Side chains at the interface of a minibinder and an N-acetyltransferase

The surface this binder covers, on an N-acetyltransferase from Micrococcales, is built mostly of strands, with loops and a little helix alongside. It mixes aromatic and aliphatic side chains with charged and polar ones.

Target sequence: MSHHNSQQAQGSEAKVAHQGLRLDHDEDRGRYGLWHGATYIGFLGYSVEGEVATLQHTIINEEYGRHGYARALVTLVLEDMRARNLKIIPECSYVQDYLRRYPEYNDLLV

Starting minibinder, 87 residues: SKKLSKSQEEIIENKIILQIKLRLKREFFKLRAQGMSEEEIYNIFRPKFRKTYAEWMIVDEVPDELVDENMPELWEMIEEEKARLAQ

Predicted starting complex, target first:
């Protein structure tokens, strides 16, 4: 069964449309890595003070750009931040643009 | 959370280094178009590579050897692009 994130998406596109994505979390470094099968797609870097995560970098390897991977990465990270009861400061411009498109995550803002 | 293998960590580092170089290569041509000399650009790029690597790899320090290894490779990529654009 294909599982959309049960949270409401803005517009008509699914926030995560790919199959076989895996999100790795290096908590010691503050980095989420996105894999599609054996392929490393990109990462999101953050720092944490207290219960607030500052989202600093969203980098998708160039050859995978414009395939919805950045949207998928940020979606998966924000869902994990919510599950961890963290609030966010979106320093990264991509995450700022993402939140304009998907304001249902505004409850995570500091 | 799952720990990464040594080979996965090498893949990540190599991809991150490549992304830094590709972004700096594009910036080179923008700065040249603004009138900066190659010498001025190199002096900007060397500390920028070090800083970006530290930020994206999330490390406190970057060995000089790593920077020294990657700047010539970046410059080879720039020279190849110059040659392609000159055709």

All structures here are modelled, so every effect on binding is a prediction rather than a measurement. Each round alters the running best, initially the starting design, and is compared with it.

1. Does I12E, in the binder's first helix, rate as positive, negative or null for affinity? Prediction: Negative, most likely. A branched hydrocarbon gives way to a carboxylate, but neither design has a reliable placement on the target, so no contact explains the drop. I12 stays.

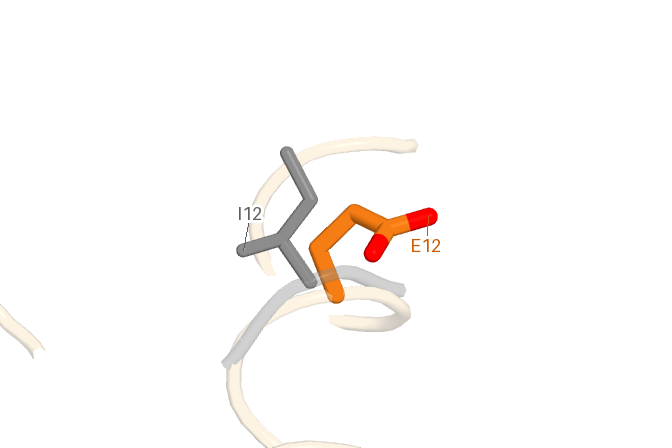
I12E, with the old binder laid onto the new pose, the old side chain gray and the new one orange; target residues, blue in close-ups, are too distant to appear. These views use one predicted model apiece and draw its polar contacts as dashes; a bond that most other predictions lack is treated as absent in the text.

2. Are L4R, in a binder loop, and Q8N, in the first helix, together harmful or helpful to the complex? Prediction: Harmful. One adds positive charge and the other shortens an amide side chain. The pose is uncertain before and after, and the blame cannot be divided. Both are dropped.

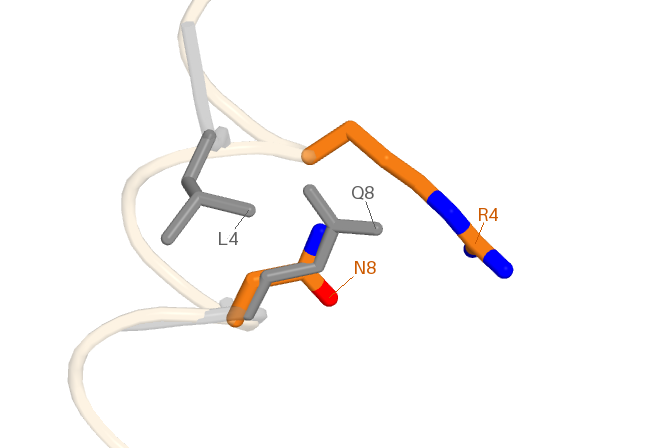
L4R and Q8N, with the old binder overlaid on the new pose and no target residue near enough to draw.

3. Could R26N, in the first helix, give the binder a tighter hold? Prediction: No, a looser hold. A long cation becomes a short, neutral amide. With no dependable pose for either design, the cause is unclear, and R26 stays.

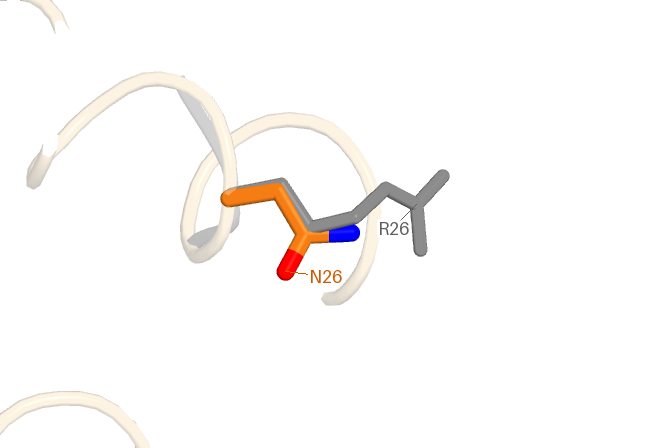
R26N, with the old binder superimposed on the new pose and no target residue in range.

4. Does E55H, in the binder's second helix, tighten or loosen the modelled complex? Prediction: It loosens the complex. Trading an acid for an imidazole ring leaves the placement unresolved, so there are no contacts to interpret. The starting design remains the running best.

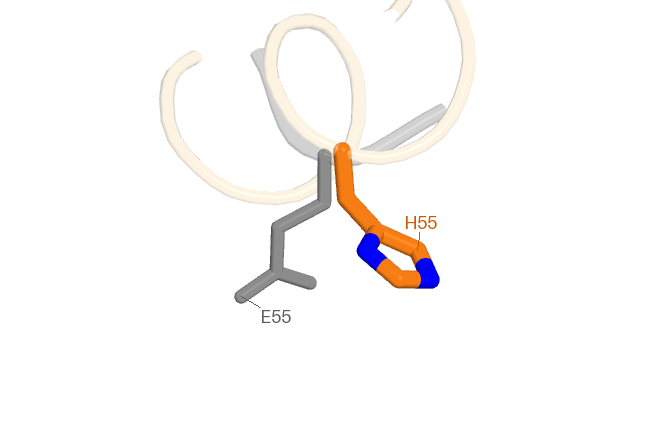
E55H, with the old binder laid over the new pose and the target too distant to draw.

5. Where does K15F, in the first helix, belong: stronger binder, weaker binder or no change? Prediction: Stronger binder, by a wide margin. With lysine, the binder has no convincing pose. Now F15 lies against target Y40, I41, G42, F43, I59, I60 and N61. This largely nonpolar patch probably suits a phenyl ring, which can be buried without the cost of stripping water from a charge. The variant becomes the running best.

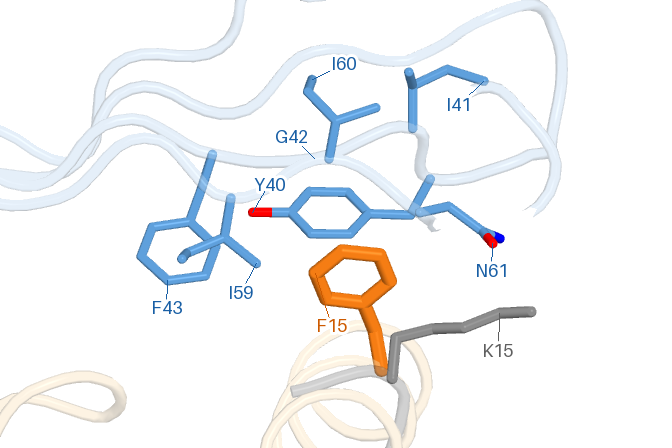
K15F among target Y40, I41, G42, F43, I59, I60 and N61.

6. Is L22R, in the first helix, a gain, a loss or neutral for binding? Prediction: Neutral. Leucine rests on target E62. Arginine keeps that contact, hydrogen-bonds to target N61 and forms a salt bridge with target E63. Elsewhere, binder E9 loses both its bridge to target R29 and its proximity to the like-charged D26. These changes may cancel, and L22 stays.

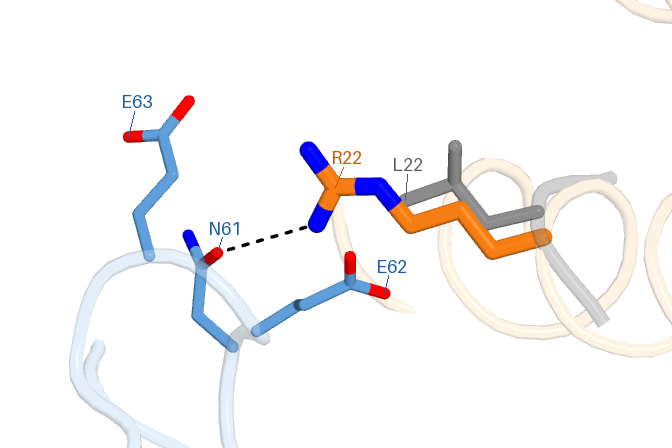
L22R beside target N61, E62 and E63.

7. Do L4R in the loop and R23K in the first helix rate as positive, negative or null for affinity? Prediction: Positive, most likely. Binder L4 only grazes target D24 and W35, whereas R4 settles against D24 and D26 and forms salt bridges with both, despite the nearby positive charge of target R29. Binder R23 brushes target I59, while K23 makes no lasting contact. The new charge pairs are the likelier cause, though neither substitution is tested alone. Both enter the running best.

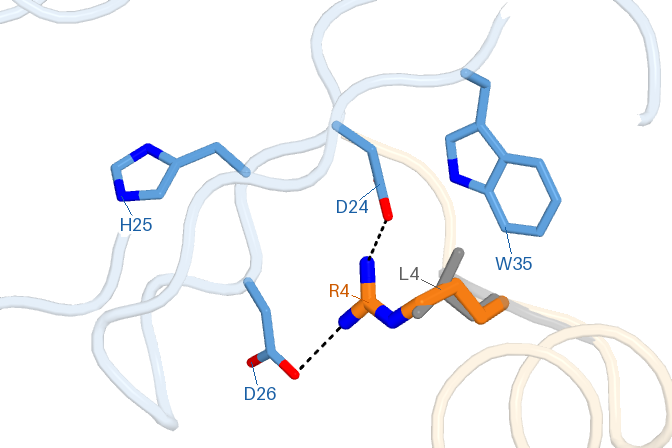
L4R with target D24, H25, D26 and W35.

8. Are I12W in the first helix and I58E in a binder loop harmful or helpful? Prediction: Harmful, severely so. Beforehand, I12 sits against target W35 and Y40, and I58 against target R29. Afterwards, the binder cannot be placed reliably. Tryptophan may be too bulky for that space, but the new acid could also contribute. Neither is kept.

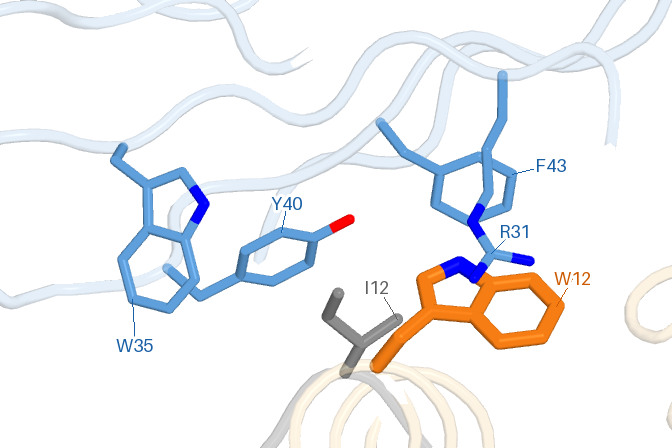
I12W with target R31, W35, Y40 and F43.

9. Could Q19A and L22R, both in the first helix, give a tighter hold? Prediction: No, the hold stays similar. Binder Q19 leans on target I59, which alanine scarcely reaches. R22 retains leucine's contact with target E62, adding a salt bridge to it and a hydrogen bond to N61. Such polar bonds may gain little where water competes for them. The running best is unchanged.

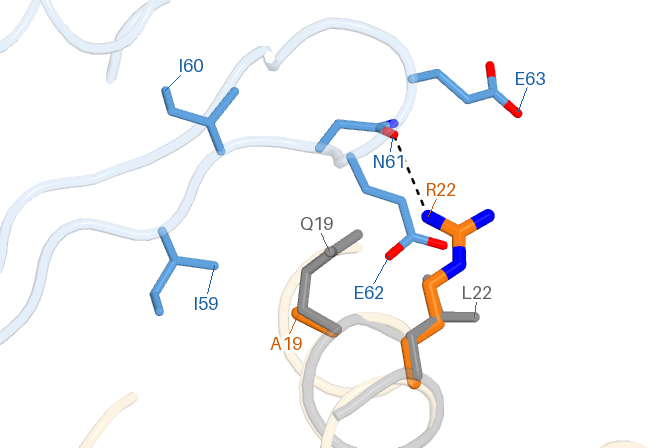
Q19A and L22R with target I59, I60, N61, E62 and E63.

10. Does E55D, in the second helix, tighten or loosen the complex? Prediction: Neither; the modelled complex is about as stable. Both acids merely skim target H57, so shortening the side chain probably sacrifices little. E55 stays.

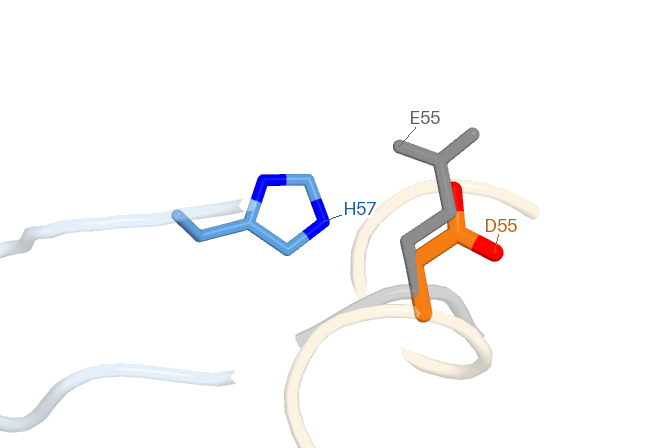
E55D near target H57.

11. Does F15Q, in the first helix, make a stronger binder, a weaker binder or no change? Prediction: A far weaker binder. Glutamine keeps only target Y40, giving up the ring's contacts with I41, G42, F43, I59, I60 and N61. A flexible, polar amide seems a poor replacement for a broad nonpolar face. F15 stays.

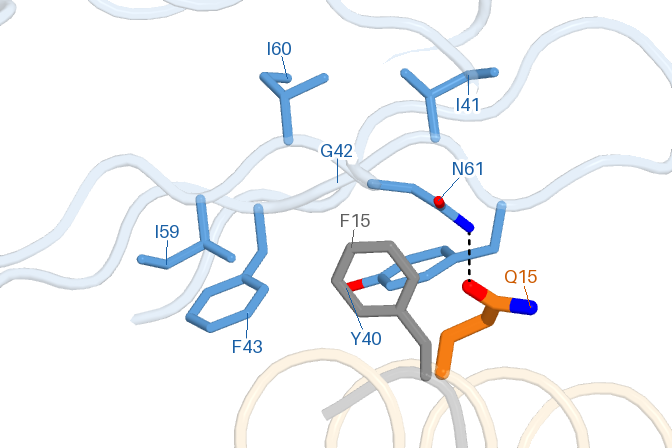
F15Q among target Y40, I41, G42, F43, I59, I60 and N61.

12. Is R26N, in the first helix of the present running best, a gain, a loss or neutral? Prediction: Neutral. Binder R26 forms a salt bridge with target E62, while asparagine finds no regular partner. The bridge therefore looks dispensable here, although the same substitution is predicted to hurt the starting design. R26 is retained.

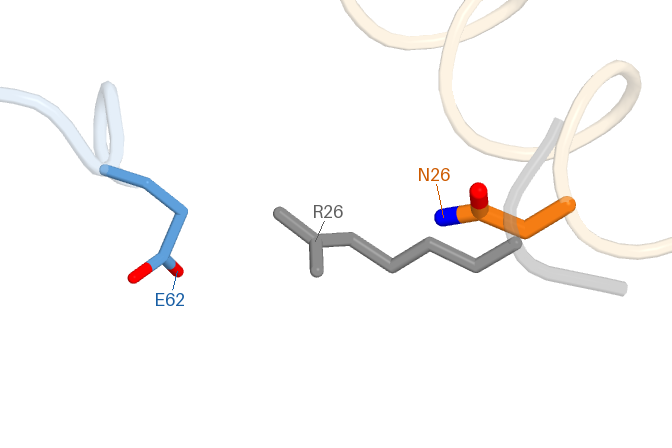
R26N near target E62.

13. Do Q8L and I16Q, both in the first helix, rate as positive, negative or null for affinity? Prediction: Strongly negative, most likely. Binder Q8 lies on target W35 and I16 on target F43, but the variant has no trustworthy pose. Putting an amide against F43 plausibly spoils nonpolar packing, though Q8L may share the blame. Both are discarded.

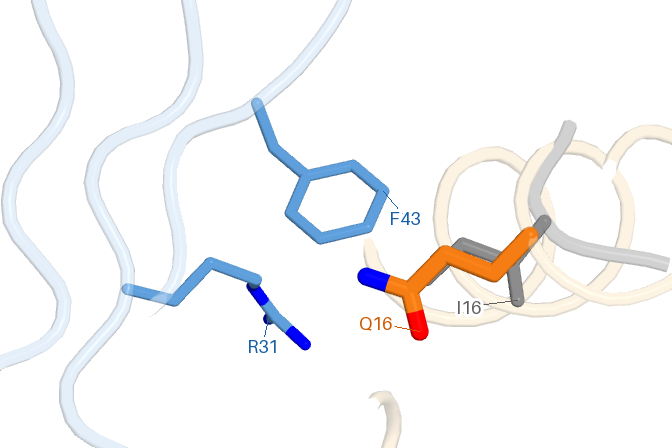
I16Q with target R31 and F43.

14. Is I58A, in the loop after the binder's second helix, harmful or helpful? Prediction: Helpful. Both isoleucine and alanine touch target R29, so the contacts alone do not explain the gain. Perhaps a methyl group lets the loop sit with less crowding. A58 joins the running best.

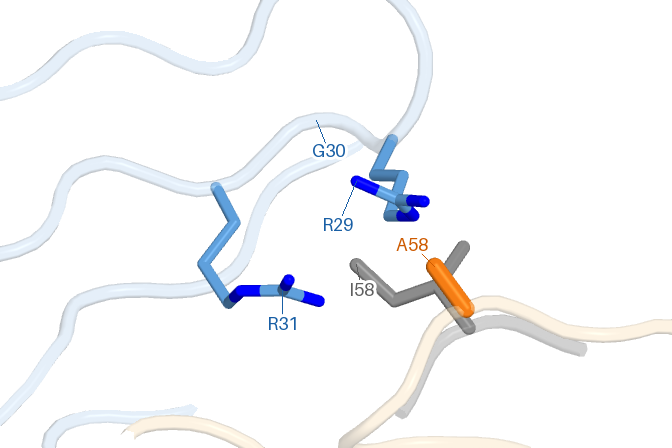
I58A beside target R29, G30 and R31.

15. Could R4L in the loop and F15Y in the first helix give a tighter hold? Prediction: No, a looser hold. Leucine still touches target D24 but forfeits the salt bridges to D24 and D26. Tyrosine keeps most of the ring's contacts and hydrogen-bonds to the backbone of target I41 and N61, but leaves I59. Binder Q19 gains contact with target N61, binder E9 parts from target R29 and D26, and binder M57 loses its backbone hydrogen bond to target R31. The lost bonds may outweigh the new ones, but the two substitutions cannot be separated. Neither is kept.

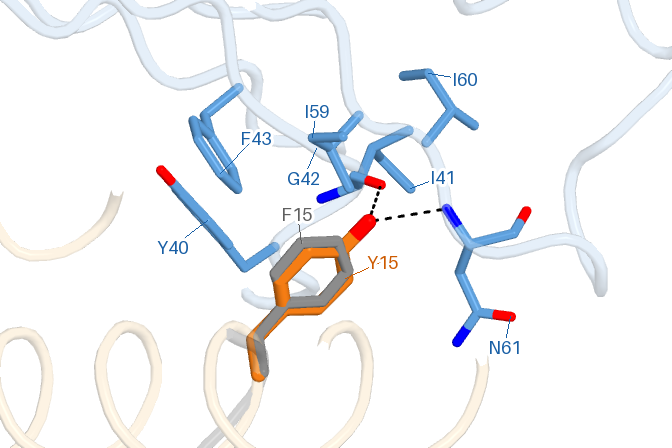
F15Y among target Y40, I41, G42, F43, I59, I60 and N61.

16. Do E9D and I12Y, both in the first helix, tighten or loosen the modelled complex? Prediction: They loosen it greatly. The shorter D9 loses the salt bridge to target R29, along with the close approach to D26. Y12 keeps target Y40 but trades W35 for packing and a hydrogen bond with R31. Binder I11 gains target Y40, while binder R4 and Q8 lose their packing against D24 and W35, respectively. The larger ring may displace the helix, though E9D could matter too. The running best stands.

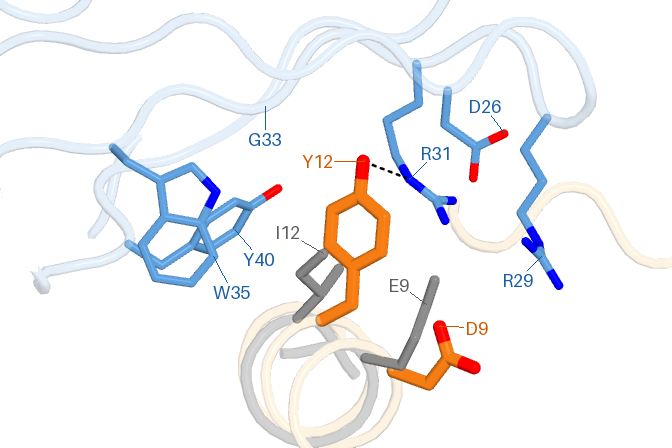
E9D and I12Y with target D26, R29, R31, G33, W35 and Y40.

The best design overall comes from round 14 and carries L4R, K15F, R23K and I58A. It has a confidently modelled interface and is predicted to bind far better than the start.

Final sequence: SKKRSKSQEEIIENFIILQIKLKLKREFFKLRAQGMSEEEIYNIFRPKFRKTYAEWMAVDEVPDELVDENMPELWEMIEEEKARLAQ

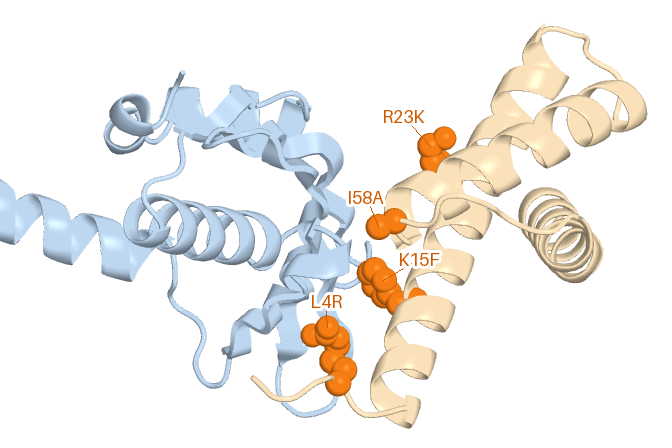
The final complex, with the target pale blue, the binder pale orange and side chains that differ from the start as orange spheres.

So what does this target want from a binder? Above all, the predictions favor phenylalanine at binder position 15, over the patch around target Y40, F43 and I59, where lysine and glutamine fare far worse. They also favor a small alanine at position 58, beside target R29, and probably arginine at position 4, facing target D24 and D26.

Around these, the modelled interface sets binder Q8, I11 and I12 against target W35, I12 also against Y40, and I16 against F43. Binder W56 covers target F43, H57 and I59 and, like M57, makes a backbone hydrogen bond to target R31, though neither position is varied.

On the evidence of paired substitutions, the predictions suggest keeping isoleucine at binder positions 12 and 16, avoiding large aromatic rings at the former and a polar amide at the latter. They give little reason to pursue salt bridges to target E62 or E63, since adding or removing them leaves expected binding about the same.